Nanobody design against an archaeal DUF4258 protein

This site mixes oily and charged surface. Leucines and aromatic rings lie among lysines and arginines, so a binder must cover nonpolar patches while accommodating the positive charges around them. The target is a DUF4258 domain-containing protein from a Candidatus Bathyarchaeota archaeon. All structures and outcomes here are model predictions, not experimental results.

Target sequence: MIKYSIHARDKLKLLSEFSIDESIVEKSLIEPNEVYYDSLLSSPIAVKKLNEDAGVIIAFVKEDKDIKVLTIYYTTKLNKVVDAKIRSGRWIKVG

Starting nanobody: EVQLVESGGGLVQAGGFLRLSCELRGSDDDLKISAWFRQAPGKEREFVAGMSSSTLYAEFVKGRFTISRDNAKSTVYLQMSSLKPEDTAIYFCARSYGNLLDNSLSYYDYWGRGTQVTVSS

Structure prediction before any mutation:
Amino acid sequence: MIKYSIHARDKLKLLSEFSIDESIVEKSLIEPNEVYYDSLLSSPIAVKKLNEDAGVIIAFVKEDKDIKVLTIYYTTKLNKVVDAKIRSGRWIKVG
Amino acid sequence: EVQLVESGGGLVQAGGFLRLSCELRGSDDDLKISAWFRQAPGKEREFVAGMSSSTLYAEFVKGRFTISRDNAKSTVYLQMSSLKPEDTAIYFCARSYGNLLDNSLSYYDYWGRGTQVTVSS
């Protein structure tokens, strides 16, 4: 079961104008392109590429049989975001 | 390459004012979203103010701080007035490649080292 924090629910409402909905978030958690650990958030990160430039970045935590989405970050500069997070040592690749 | 450099912190008496500056060094026009966060000893880093095409302020700001920018200098400012001892913290600037202004730490891709603000009673 996938659950959403209050912050993630609020963010999802705003992201609807970019056609980012629960279906896209679920697919990103099930079939991510890459998985990282964010040392600042102390949480795993799923990265899903939507096209050449755009993607979603989902911070989540596993709660028993459930996954709880903590935050959703949409960007049209996905490669730059990933590069920045890795260069700073904030993200460590895990999958 | 990309570096954020804060300045303008210092010691000020309660009721005083300071102007913090954050210069973006390294050209990257895609880092359009700017924010200020702060962190007091023993506390979590918290959102203060953010700017894109619009602005967002934390509730505790209550009109005392104003975020602004000078795009020609690639610099973002935090004008602080009516300062209180509880505003004492290290202030960090941050930038994001995101499309929406956000108050979450995870949203920001580059961070400065911070500048100390100390407000005495």

Numbering is sequential along each chain. The nanobody meets the target mainly through its CDR3 loop, with acidic CDR1 residues reaching nearby lysines. Each variant is made from the best design so far and compared with it.

With methionine in place of Asn99 in CDR3, predicted affinity increases greatly. The asparagine rests against target Phe18 and Tyr74 and hydrogen-bonds to the Thr76 backbone. Methionine gives up that bond and packs against all three, suggesting that this aromatic patch suits a larger, less polar side chain. Binder Asp102 also gains a hydrogen bond to target His7. The swap is carried forward.

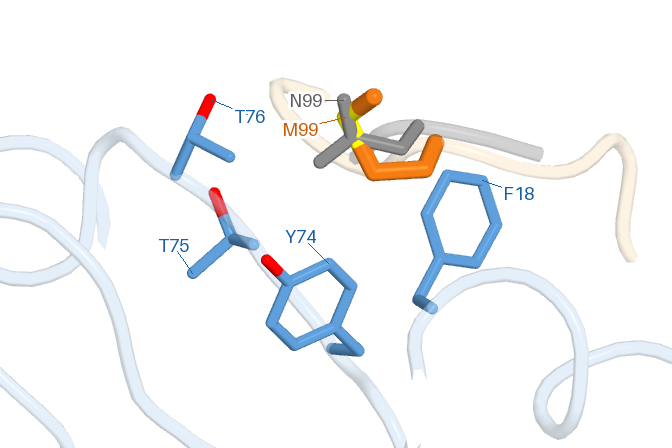
Methionine (orange) in place of Asn99 (gray), with target Phe18, Tyr74, Thr75 and Thr76 in blue. The close-ups each come from a single predicted structure, whose polar contacts are dashed; the discussion ignores those that don't recur across predictions.

The next variant has aspartate in place of Lys32 in CDR1, with leucine in place of Gly98 and isoleucine in place of Leu101 in CDR3. It is far inferior by the score. Leu98 touches target Tyr73, Thr75 and Val81 but lacks glycine's backbone hydrogen bond to Tyr73, and CDR1 loses its salt bridges to target Lys80. Neither Asp32 nor Ile101 holds a steady contact. This variant alone cannot apportion the blame.

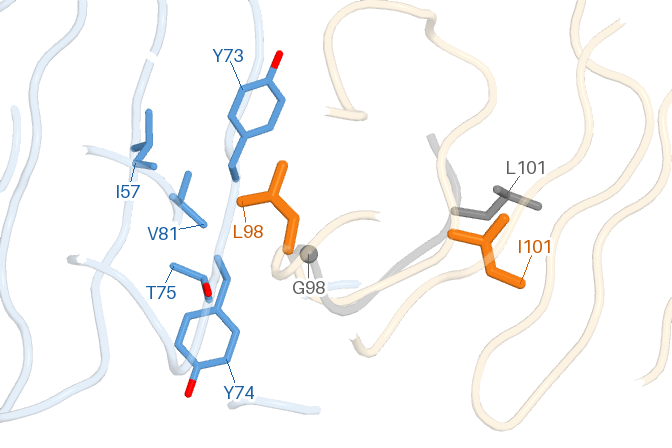
Leucine in place of Gly98 and isoleucine in place of Leu101, with target Tyr73, Thr75 and Val81.

Histidine in place of Tyr97 in CDR3 decreases predicted affinity. Both residues make backbone hydrogen bonds to target Tyr73 and Thr75 and lie against Lys77, Lys80 and Val81. The smaller ring may cover that surface less well. Binder Asp30 also loses its salt bridges, although Asp29 gains one to target Lys80.

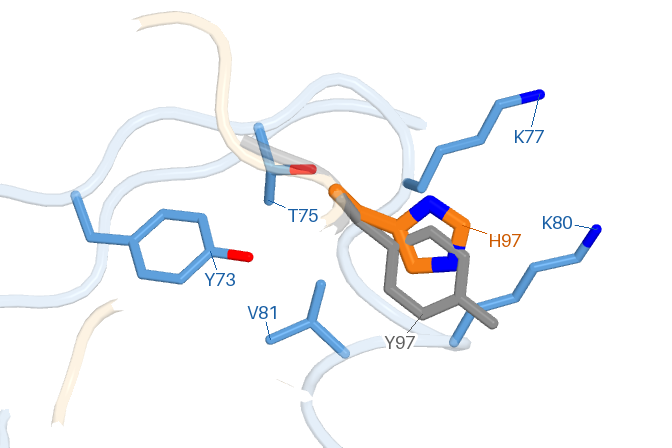
Histidine in place of Tyr97, with target Lys77, Lys80 and Val81.

Glycine in place of Tyr97, arginine in place of Ser106 and glutamate in place of Asp109, all in CDR3, decrease predicted affinity sharply. No reliable binding pose emerges. The original residues contact target Leu41, Tyr73, Val81 and Lys85, among others, and the effects of the swaps cannot be separated.

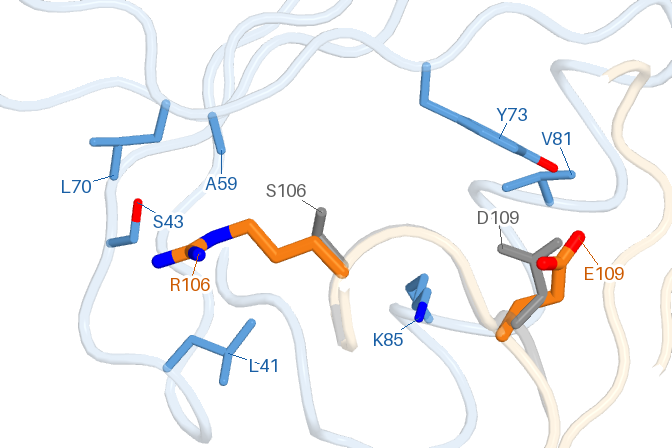
Arginine in place of Ser106 and glutamate in place of Asp109, with target Leu41, Tyr73, Val81 and Lys85.

On its own, aspartate in place of Lys32 is far inferior by the score. The nanobody can no longer be placed with confidence, yet Lys32 has no steady target contact, so contacts do not explain the loss. The lysine may support the binder's loop conformation. This swap could account for the decline of the earlier variant containing it.

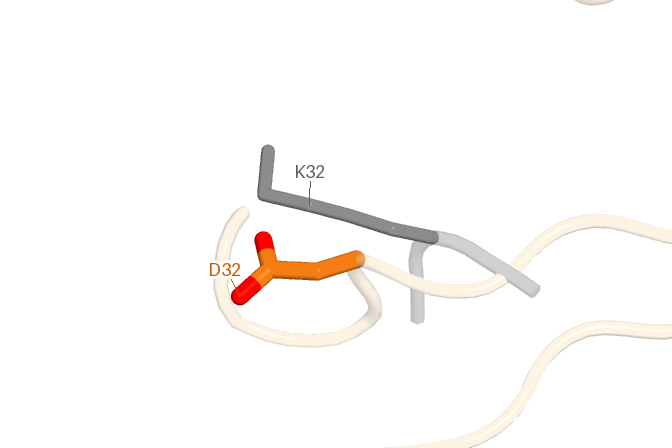
Aspartate in place of Lys32, with no target residue near enough to draw.

Predicted affinity decreases with glutamate in place of Asp30 in CDR1. Either acid lies against target Lys77 and forms salt bridges with Lys77 and Lys80. The unchanged contacts leave the cost of the longer side chain unexplained.

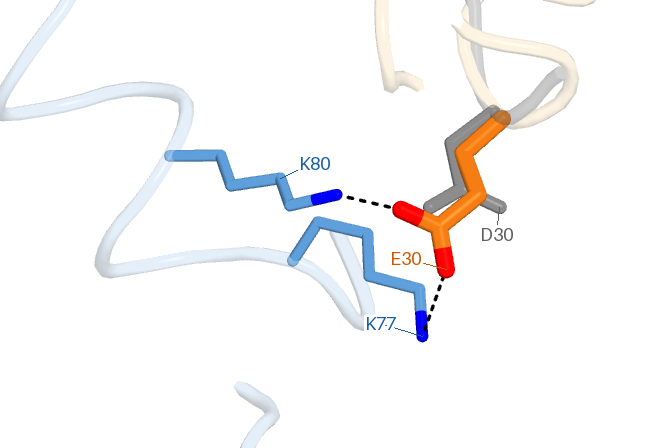
Glutamate in place of Asp30, with target Lys77 and Lys80.

Asparagine in place of Asp102 in CDR3 is inferior by the score. Aspartate hydrogen-bonds to target His7 and pairs with Lys11, whereas the neutral amide only grazes them. Because the side chains are similar in size, the negative charge is probably what matters.

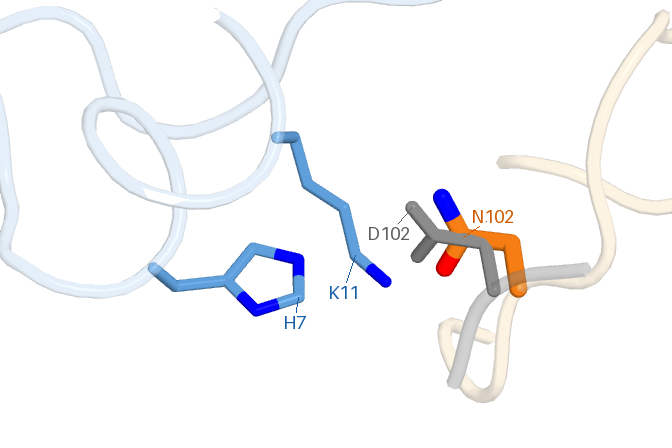
Asparagine in place of Asp102, with target His7 and Lys11.

Another variant combines phenylalanine in place of Leu31 in CDR1 with valine in place of Leu100 and tryptophan in place of Tyr110 in CDR3. Predicted affinity increases. Val100 keeps contact with target Leu14 and Leu15 while trading Phe18 for Lys11. Trp110 sits on target Ala84 as tyrosine does, and position 31 has no steady contact either way. Binder Asp29 takes over from Asp28 in pairing with target Lys80, while binder Asp30 loses its salt bridge to target Lys77. No single swap can be credited, and all three are carried forward.

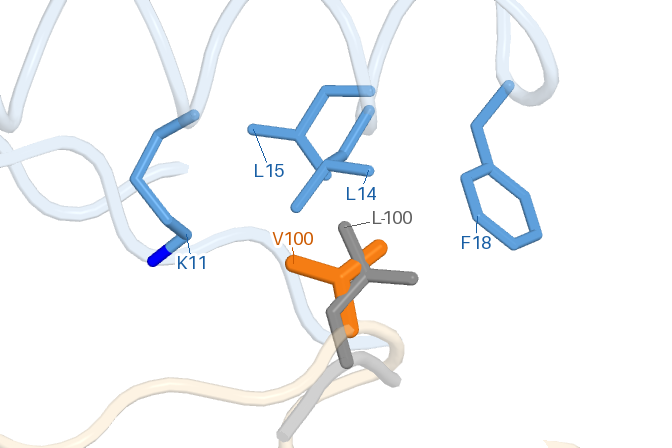
Valine in place of Leu100, with target Lys11, Leu14, Leu15 and Phe18.

Arginine in place of Asp30 decreases predicted affinity greatly. By now the aspartate only brushes target Lys77, and arginine finds no steady partner. Repulsion from the target's lysines is plausible, although the glutamate result suggests that charge is not the only requirement here.

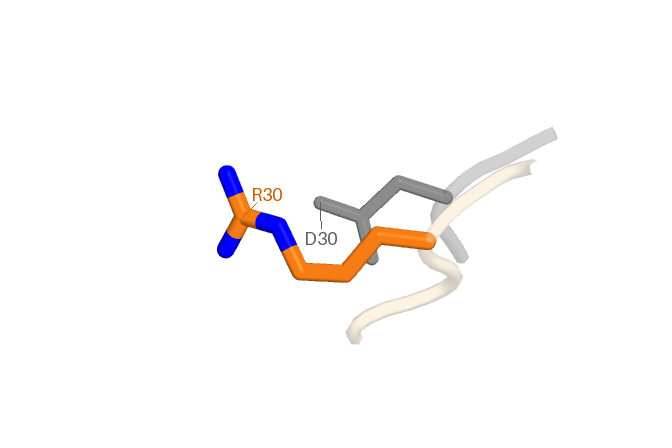
Arginine in place of Asp30, with no target residue close enough to show.

A variant with proline in place of Tyr107 in CDR3 is inferior by the score. Proline still touches target Tyr73 and adds a backbone hydrogen bond to it. However, binder Tyr97 and Tyr108 lose backbone bonds to target Tyr73 and Lys85, respectively, perhaps because the rigid ring distorts the loop.

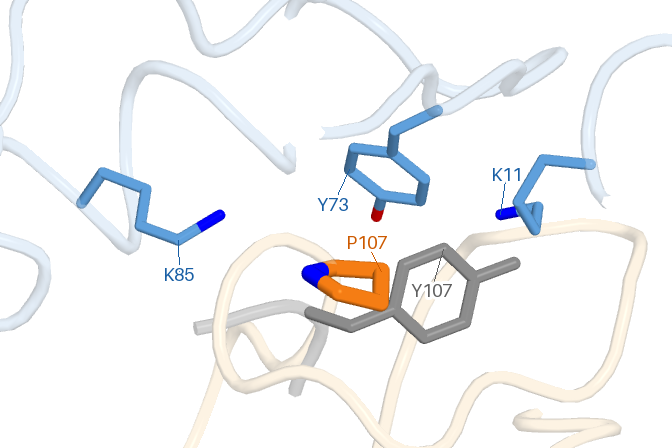
Proline in place of Tyr107, with target Lys11, Tyr73 and Lys85.

Tryptophan in place of Met99 leaves predicted affinity about the same. It keeps the packing against target Phe18 and Tyr74 and adds packing and a hydrogen bond with Thr76, while binder Gly98 loses its backbone bond to target Tyr73. The gains and loss may offset each other. Methionine stays.

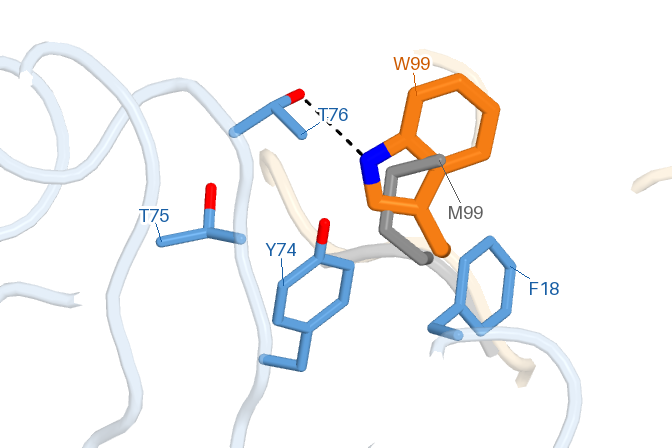
Tryptophan in place of Met99, with target Phe18, Tyr74 and Thr76.

With proline in place of Asp29 in CDR1, asparagine in place of Met99 and glutamine in place of Ser106, predicted affinity decreases steeply. Proline removes a salt bridge to target Lys80, though neighboring binder aspartates regain theirs, and Gln106 adds a hydrogen bond to target Thr71. Asn99 bonds to the target backbone at Tyr74 and Thr76, but its earlier direct comparison with methionine makes it a likely contributor to the decline.

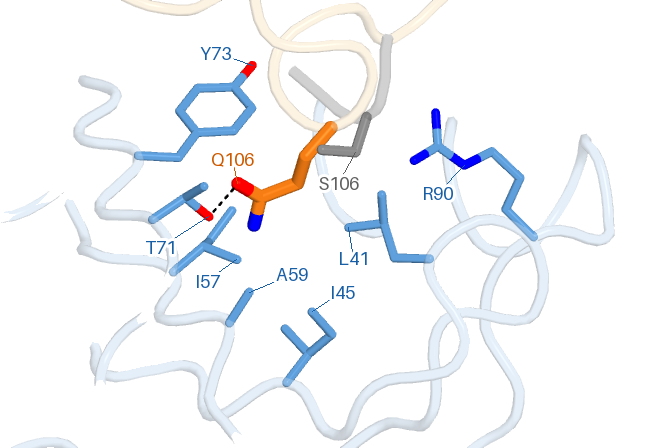
Glutamine in place of Ser106, with target Leu41, Thr71, Tyr73 and Arg90.

Leucine in place of Tyr97, isoleucine in place of Gly98 and leucine in place of Ser106 are together inferior by the score. Leu106 reaches beyond target Leu41 to Leu40 and Arg90, but binder positions 97 and 98 both lose their backbone bonds to target Tyr73. The added nonpolar contact may not repay the lost hydrogen bonding.

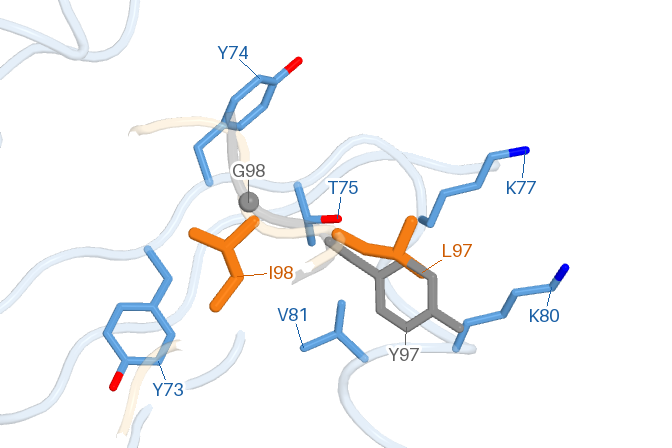
Leucine in place of Tyr97 and isoleucine in place of Gly98, with target Tyr73, Thr75, Lys77 and Val81.

Methionine in place of Ser96 in CDR3 brings a large decrease in predicted affinity. Serine hydrogen-bonds to target Tyr73, while the methionine variant has no dependable pose. The longer side chain may simply not fit.

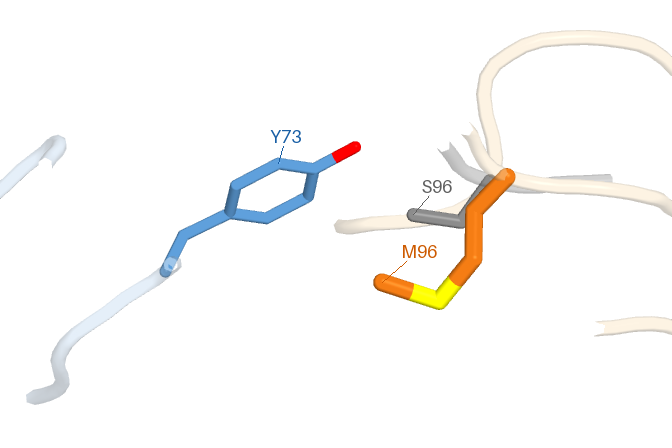
Methionine in place of Ser96, with target Tyr73.

A variant carrying alanine in place of Ser96, arginine in place of Tyr97 and methionine in place of Leu101 is far inferior by the score. Its placement is too uncertain to assign contacts. It removes serine's hydroxyl and puts a positive charge where tyrosine meets target Lys77 and Lys80; either might contribute.

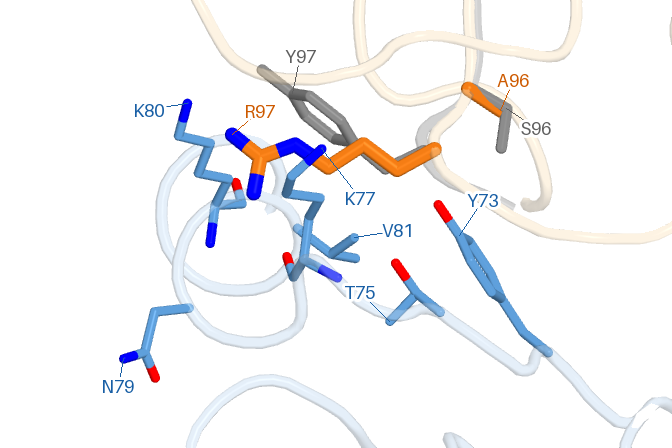
Arginine in place of Tyr97 and alanine in place of Ser96, laid onto the earlier design's pose, with target Tyr73, Lys77 and Lys80.

Predicted affinity is essentially unchanged with histidine in place of Tyr107. Either ring rests against target Tyr73, suggesting that this contact does not specifically need tyrosine. The swap is not kept.

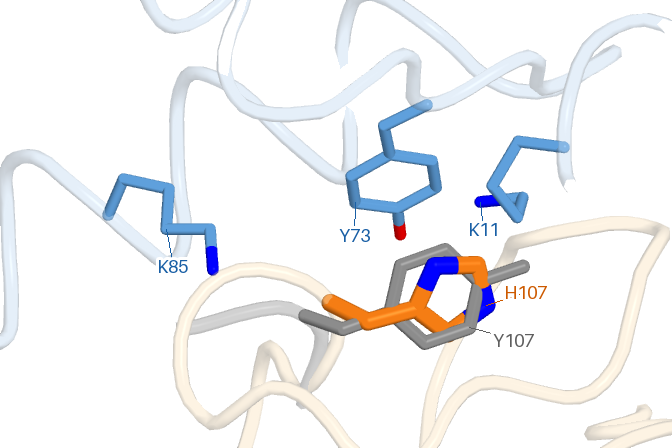
Histidine in place of Tyr107, with target Lys11, Tyr73 and Lys85.

Leucine in place of Asp109 decreases predicted affinity greatly. Aspartate hydrogen-bonds to target Tyr73, lies against Tyr73 and Val81, and forms a salt bridge with Lys85. Leucine offers only packing against target Val81 and Lys85, apparently a poor substitute for those polar interactions.

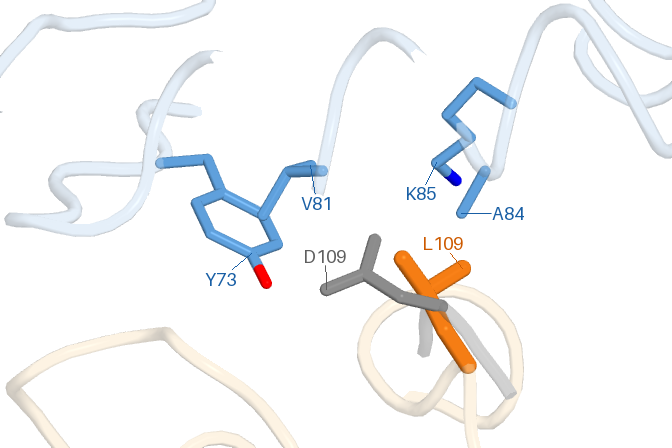
Leucine in place of Asp109, with target Tyr73, Val81, Ala84 and Lys85.

Aspartate in place of Tyr107 is superior by the score. It retains contact with target Tyr73, adds a backbone hydrogen bond to it and forms a salt bridge with target Lys11. Proline also makes that backbone bond, so the charge pair is the likelier source of the gain. The swap is kept, although binder Ser96 and Tyr108 lose their respective bonds to target Tyr73 and Lys85.

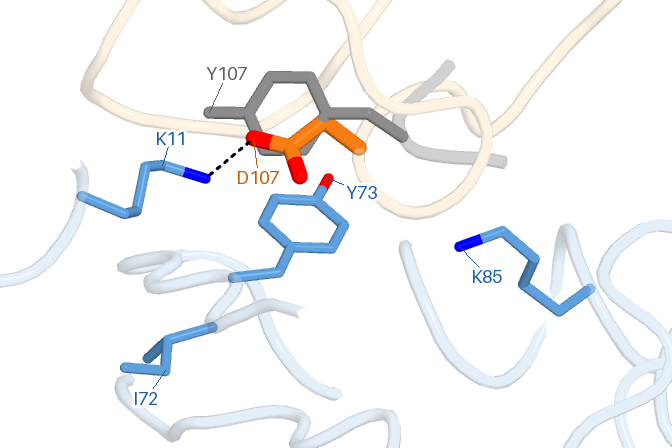
Aspartate in place of Tyr107, with target Lys11, Ile72, Tyr73 and Lys85.

The best design overall carries Phe31, Met99, Val100, Asp107 and Trp110. It is far superior to the start by the score, and its interface is predicted with confidence.

Final nanobody: EVQLVESGGGLVQAGGFLRLSCELRGSDDDFKISAWFRQAPGKEREFVAGMSSSTLYAEFVKGRFTISRDNAKSTVYLQMSSLKPEDTAIYFCARSYGMVLDNSLSDYDWWGRGTQVTVSS

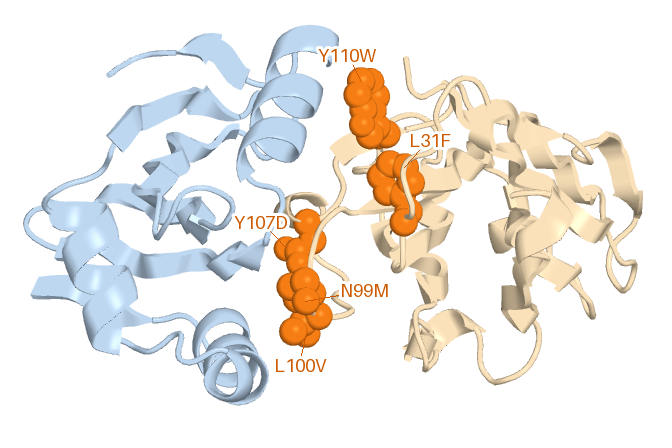
The final complex, with the target pale blue, the binder pale orange and side chains that differ from the start as orange spheres.

The predictions favor a CDR3 that holds its backbone against the target strand at Tyr73 and Thr75, with nonpolar side chains on the surrounding patches. In the binder, that means tyrosine at 97, probably glycine at 98, and a large hydrophobic residue, methionine or tryptophan, at 99 against target Phe18 and Tyr74. Binder Val100 and Leu105 cover the target's leucines, and binder Trp110 covers target Ala84, though their individual contributions are untested.

They also favor aspartates facing lysines: binder 102 and 107 toward target Lys11, binder 109 toward target Lys85, and binder 29 and 30 near target Lys80 and Lys77. They argue against removing the charge at binder 102 or 109, lengthening or reversing it at 30, or placing bulk at 96, histidine at 97 or proline at 107. Binder Lys32 is best retained, even though it makes no steady contact with the target.